The starting design is a helical minibinder of 84 residues, modelled against a DUF1292 domain-containing protein.

Target sequence: MQITTASLIVNPCDDEYDDMALLCCHSEDGELFSLTRFPDENEVEITIRDDKTHTVSSLKVTFSAERLLVEIDPADGNELDGHKVFEIHHSTSADELRDVEETLQIILENVGTYVSEIA

Starting binder sequence: LSERLKELLGELLENPPSEKAEEIAREMAEELDTVEEYEEMQAEVARVKRKHGISEEVIEEVLRMLLREFPQSQAMKRRRGENQ

Folding the sequences together gives this model.
């Protein structure tokens, strides 16, 4: 699944939402993609278009200045339109890349693998 | 769109102080039950912008607040068992 977005929106902790960590974006065509993590759980929730939502207990996320790559187990992909790879092409401001990276590390803590390609 | 959502949008587009704006956006996100309703809200924002000549900066901020609040509201509803 491939998405193009102007910017990744992050929130490392929201005390109005049980300290949830969020990464989300909106495609040019209006498609939603989000990752949410409640810190007291050992799963990440993925939401895509058409209200398709599934929680995964393992994922790999690779982040660079131009791309966010999310890889899940094929079995989890069955619940997300058969997609096991989500490639998000983004133009997030250089000033915000560290905030995105910090939020991803929080989202993936004890659940996933984070790979930084930020130079 | 519900009459409540249209009322809240009108209040948010008046560019209230940031704390109030966040409260309004959170209430709007709570009133939205589906991604389809969220997308209808985005279309309504664009329509009101054109009709009333609202600045691009205000519109972009409103849309950013809604994009941030909506996924969190939906995840919280699922956690509470409200969006079964």

The binder lays its fourth helix across the target's strands. Binder L67 rests against target I9, C24, C25 and H26, while farther along, binder R78 and R79 meet acidic side chains. Structures and outcomes alike come from computation, with nothing measured in the laboratory. Each candidate is compared with the working design, the best so far, and every mutation is in the binder.

Do Q42L, P71T and Q72M reduce predicted binding? Q42 hydrogen-bonds to target H26, P71 touches target C24, and Q72 lies against target D14, Y17, M20 and L22, hydrogen-bonding to N11 and D14. No, predicted binding increases, and this becomes the working design. L42 only grazes H26, T71 adds L22, and M72 trades the hydrogen bonds for packing. Methionine may suit this partly greasy patch, and removing proline may steady the helix, but neither effect is isolated.

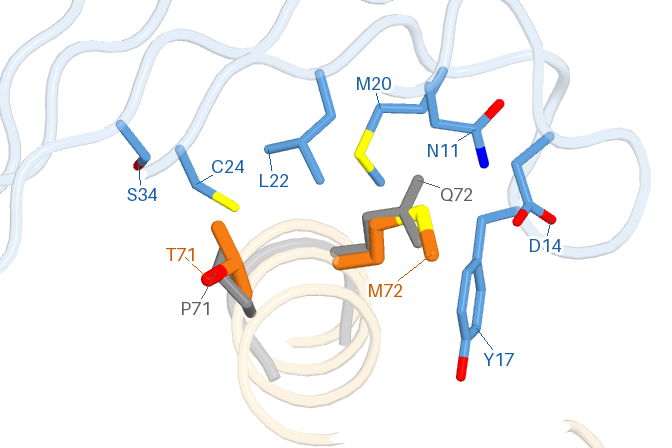
Q72M and P71T near target N11, Y17, M20, L22 and C24, with old side chains gray, new ones orange and target residues blue. Throughout, dashed lines are the polar contacts of just the one model drawn; the discussion ignores those that don't recur across predictions.

Is the candidate with T34D, R78H and R79K a poorer predicted binder? T34 brushes target D51. R78 forms a salt bridge with target E45, hydrogen-bonds to T47 and touches T53, while R79 bridges to target D18, D40 and E41 and lies on its F38. Yes, a poorer one in the model. D34 stays peripheral, H78 holds E45 without a salt bridge, and K79 bridges only to D18. Arginine's broad, charged tip probably serves these acids better.

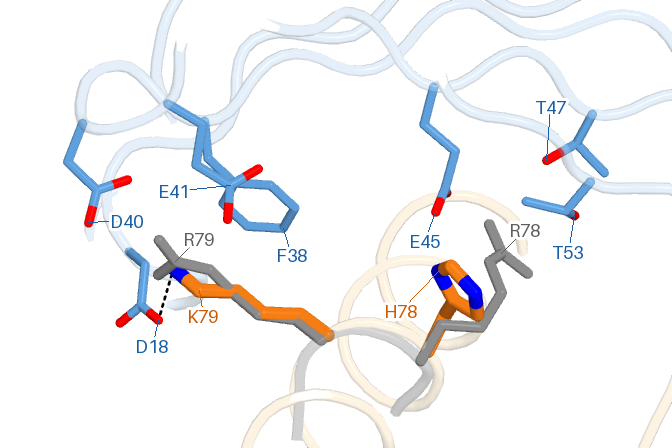
R79K and R78H near target D18, D40, E41 and E45.

Do E30D and R78W disrupt the modelled association? E30 hydrogen-bonds to target Y17, and R78 pairs with target E45. Yes, association is predicted to suffer. D30 hardly reaches Y17. W78 still touches E45 and T53, but bulk apparently cannot replace the salt bridge and the bond to T47.

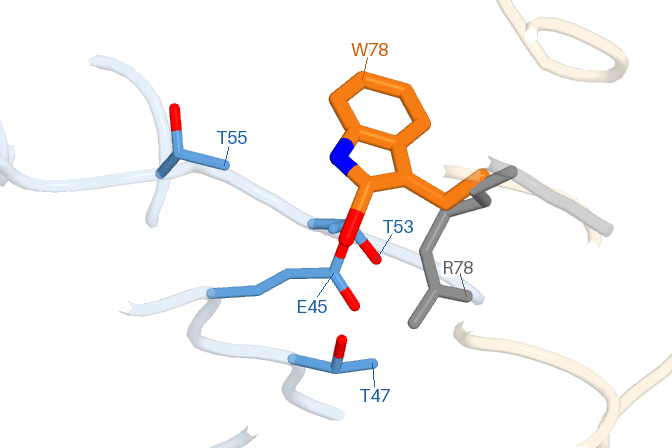
R78W beside target E45, T47 and T53.

By your best estimate, do R64N, A75N and R79E strengthen, weaken or preserve binding? R64 touches target I9, A75 sits against target M20 and T36, and R79 faces the acidic cluster. They weaken it, by the computed estimate. N64 keeps I9, and N75 hydrogen-bonds to target S34 and T36. E79 loses the salt bridges and puts negative charge near E45, a likely penalty.

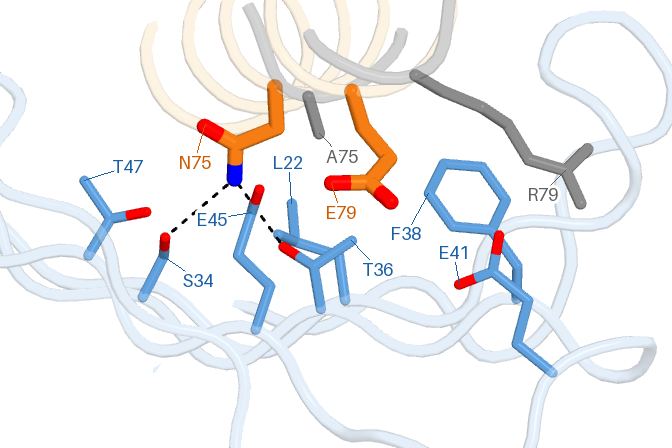
R79E and A75N near target S34, T36, F38 and E45.

Will R64Q and R79L let the binder engage more strongly in the model? The arginines contact target I9 and the acidic cluster, respectively. No, far less strongly, as predicted. Q64 keeps I9 and L79 keeps target F38, which points to the missing salt bridges as the probable cost.

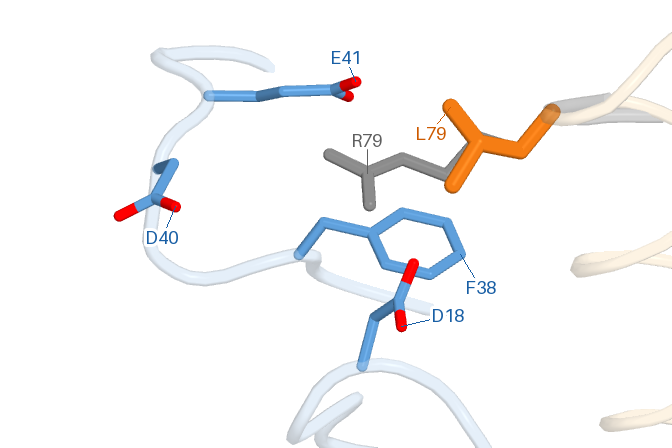
R79L near target D18, F38, D40 and E41.

Do T34V and R78D improve predicted binding? T34 skims target D51, and R78 pairs with target E45. No, they make the prediction worse. V34 has no lasting contact, and D78 sets one acid beside another, presumably turning attraction into repulsion.

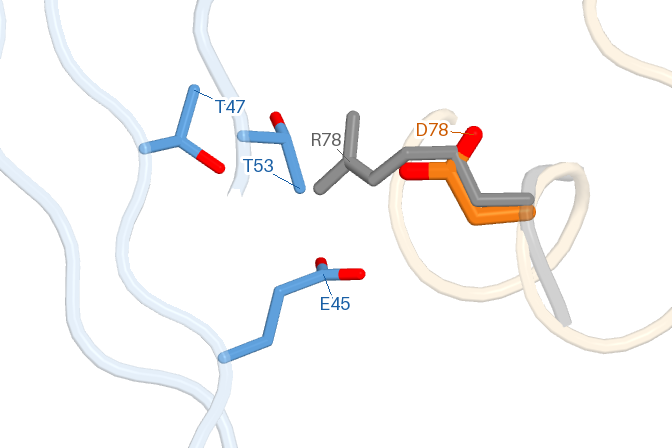
R78D beside target E45, T47 and T53.

Do R26M, E69N and M76Q reduce predicted binding? R26 bridges to target D14 and touches E16 and Y17, E69 sits near the like-charged D14, and M76 rests on target Y17, D18 and F38. No, predicted binding holds, and the working design stays. M26 loses the bridge, but N69 hydrogen-bonds to Y17, and Q76 to D18 and the backbone of E16. Gains and losses may cancel.

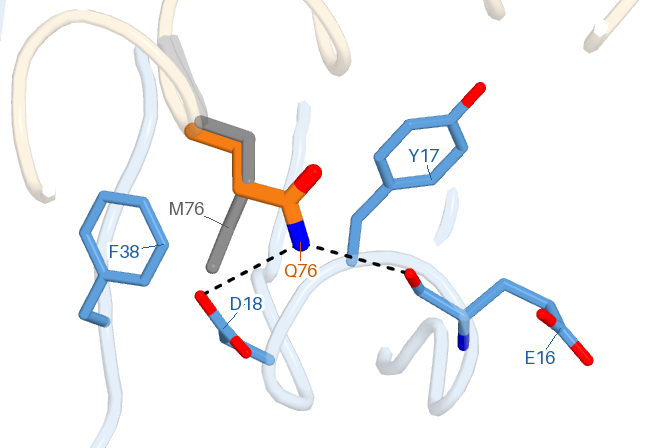
M76Q among target E16, Y17, D18 and F38.

Is the candidate with R68K, A75N and R79Q a poorer predicted binder? R68 touches target I9, A75 meets target M20 and T36, and R79 binds the acidic cluster. Yes, far poorer in the model. K68 shifts to target N11 and L22, and N75 loses T36. Q79 hydrogen-bonds to E45, probably a poor substitute for charge pairing.

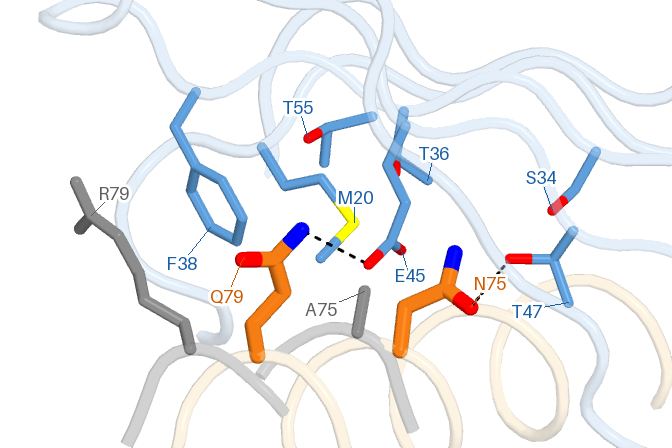
A75N and R79Q near target M20, T36, F38 and E45.

Do Y38F and L67V disrupt the modelled association? Y38 hardly touches target L32, and L67 lies on target C24, C25 and H26. No, association is predicted to improve, and both mutations enter the working design. Binder F38 and F70 now rest on L32, while V67 meets I9 and H26. A smaller side chain and one less hydroxyl may let these hydrophobic surfaces settle together.

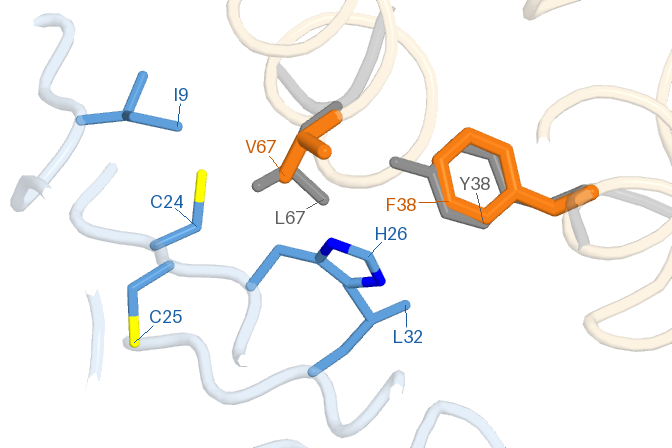
L67V and Y38F near target I9, H26 and L32.

Would you estimate that M76V and R78Y strengthen, weaken or preserve binding? M76 now spans target Y17, D18, M20 and F38, and R78 holds target E45 and T47. They weaken it greatly, by the computed estimate. V76 loses D18 and M20, and Y78 packs without a salt bridge or hydrogen bond. Lost reach and lost charge could both contribute.

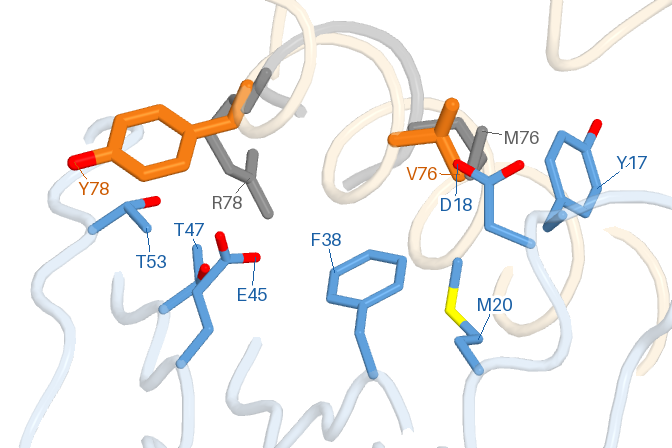
M76V and R78Y near target Y17, M20, F38 and E45.

Will T71P, M72Q and A75R let the binder engage more strongly in the model? T71 touches target L22 and C24, M72 covers the patch around target Y17 and M20, and A75 meets M20 and T36. No, far less strongly, as predicted. The binder adopts a different pose, with P71 on N11 and M20, Q72 out of contact, and R75 on target E16 and D19. The starting design already had P71 and Q72, so crowding by arginine is the likelier cause of the move.

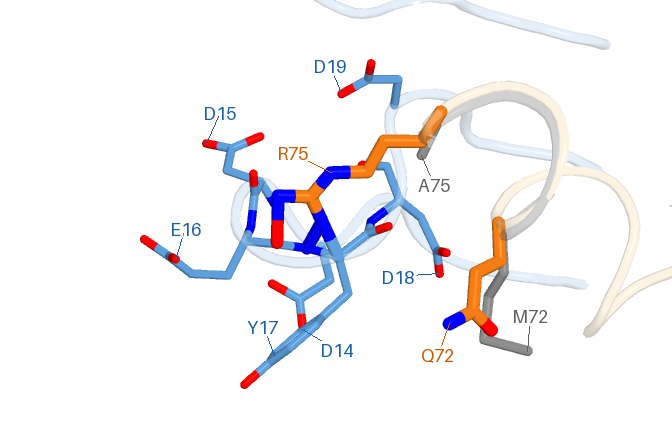
A75R and M72Q near target E16, Y17 and D19, with the old binder laid onto the new pose.

Do R68K, M76L and R78K improve predicted binding? R68 touches target I9, M76 reaches target M20 and F38, and R78 holds target E45 and T47. No, they make the prediction much worse. K68 keeps I9, but L76 loses M20 and F38, and K78 contacts only T53. Positive charge alone seems insufficient at 78.

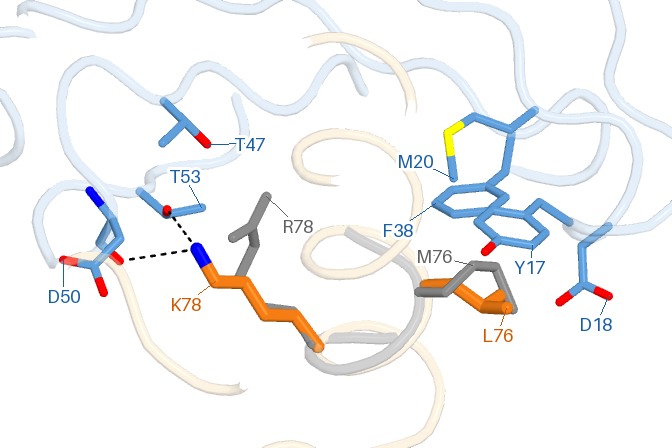
M76L and R78K near target Y17, D18, T47 and T53.

Do V67L and M72T reduce predicted binding? V67 meets target I9 and H26, and M72 spans target N11, D14, Y17, M20 and L22. Yes, predicted binding drops. L67 returns to C24 and C25, binder F70 leaves L32, and T72 retains only Y17 and M20. Threonine is probably too short to cover the patch.

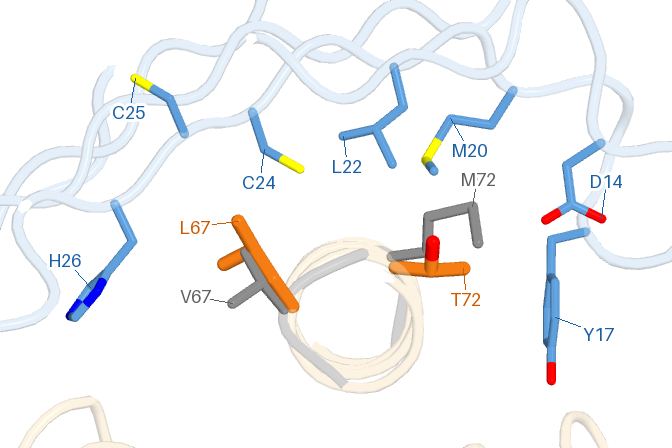
M72T and V67L near target Y17, M20, C24 and H26.

Is the candidate with E30F, V67F and R79K a poorer predicted binder? E30 bonds to target Y17, V67 meets target I9 and H26, and R79 bridges the acidic cluster. Yes, much poorer in the model. F30 has no stable contact, and K79 loses E41. F67 touches more of the target, yet binder F70 leaves L32, so the ring may be crowding its neighbors.

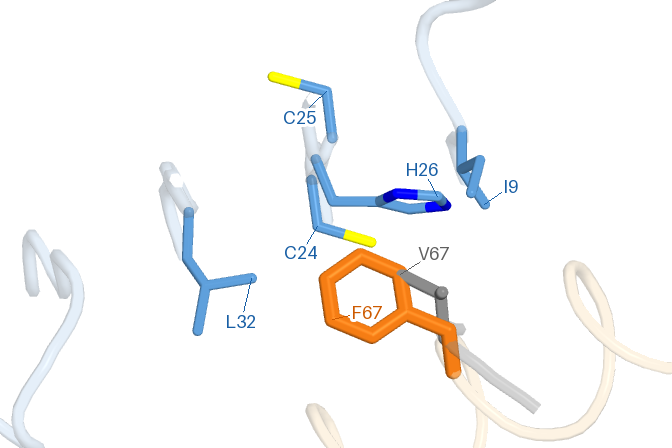
V67F among target I9, C24, C25, H26 and L32.

Do R26Q and E30V disrupt the modelled association? R26 bridges to target D14 and E16, and E30 bonds to target Y17. Yes, association is predicted to weaken. Q26 hydrogen-bonds to E16 and Y17, while V30 hardly reaches Y17. Losing the bridges may matter, though the earlier candidate with R26M tolerated losing the charge.

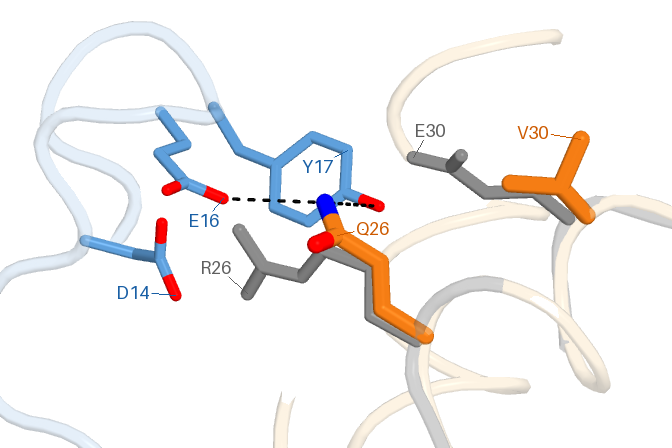
R26Q and E30V near target D14, E16 and Y17.

By your best estimate, do E61F, M65A and N83I strengthen, weaken or preserve binding? None of the old residues steadily touches the target. They strengthen it, by the computed estimate, and all are carried forward. The new residues make no steady contact either, so the contacts do not explain the gain.

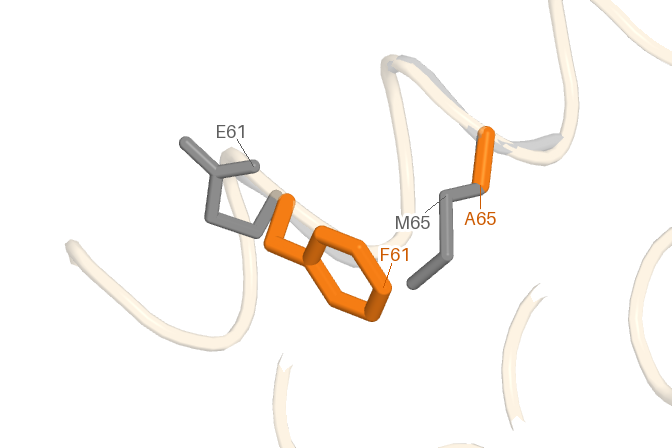
E61F and M65A, with no target residue close enough to draw.

Will E30D, T71S and M76F let the binder engage more strongly in the model? E30 bonds to target Y17, T71 touches target L22 and C24, and M76 spans target Y17, D18, M20 and F38. No, about as strongly, as predicted, so the working design stays. D30 and S71 keep their contacts, while F76 keeps only Y17 and D18. These positions appear to allow some variation.

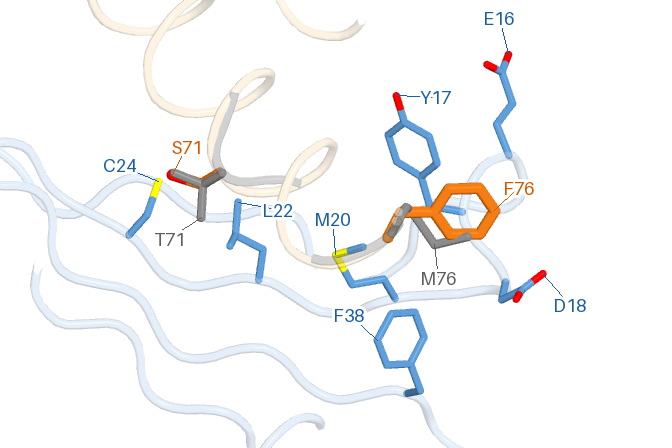
M76F and T71S near target Y17, D18, L22 and C24.

Do V67N, R78S and R79H improve predicted binding? V67 meets target I9 and H26, and both arginines pair with target acids. No, they make the prediction far worse. N67 hydrogen-bonds to H26 and the backbone of C25, S78 to E45, and H79 to E41. These bonds apparently cannot make up for the lost salt bridges.

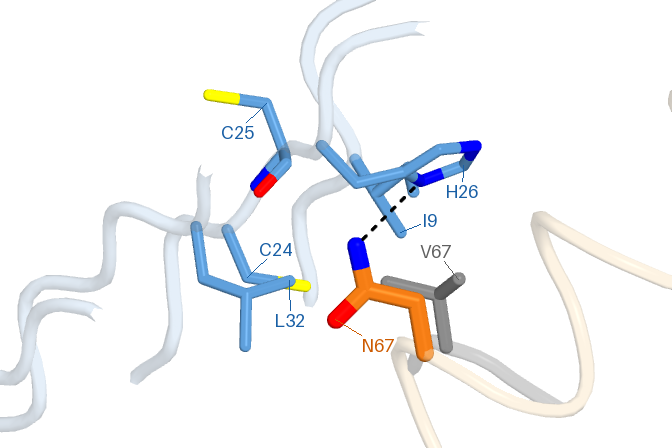
V67N among target I9, C24, C25 and H26.

The best design carries Y38F, Q42L, E61F, M65A, L67V, P71T, Q72M and N83I, and is predicted to bind far better than the start, with a confidently modelled interface.

Final binder sequence: LSERLKELLGELLENPPSEKAEEIAREMAEELDTVEEFEEMLAEVARVKRKHGISEEVIEFVLRALVREFTMSQAMKRRRGEIQ

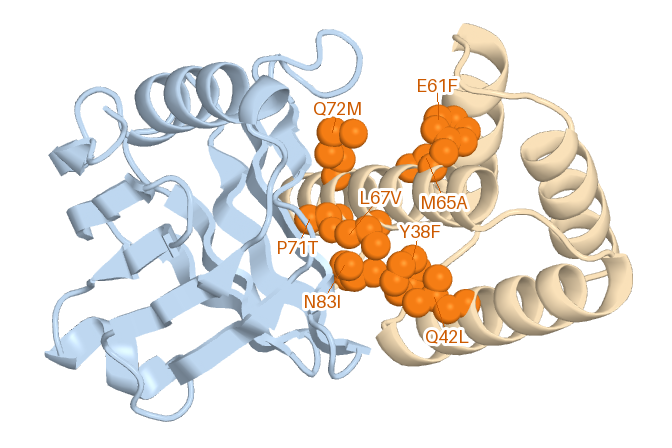
The final complex, with the target pale blue, the binder pale orange and side chains that differ from the start as orange spheres.

The predictions favor a fourth helix that pairs hydrophobic packing with arginines: binder R78 against target E45 and T47, and R79 against target D18, D40 and E41. Every candidate replacing either fared worse, even with lysine, although mutations always came in groups.

For packing, they favor compact valine at binder 67 against target I9 and H26, phenylalanines at 38 and 70 against target L32, threonine or serine at 71, long methionine at 72 across target Y17, M20 and L22, and small alanine at 75. Binder 76 appears more flexible, while R26 and E30 support the edge around target D14, E16 and Y17. The predictions discourage acids or neutral residues at 78 and 79, bulk at 67 or 75, and a short side chain at 72.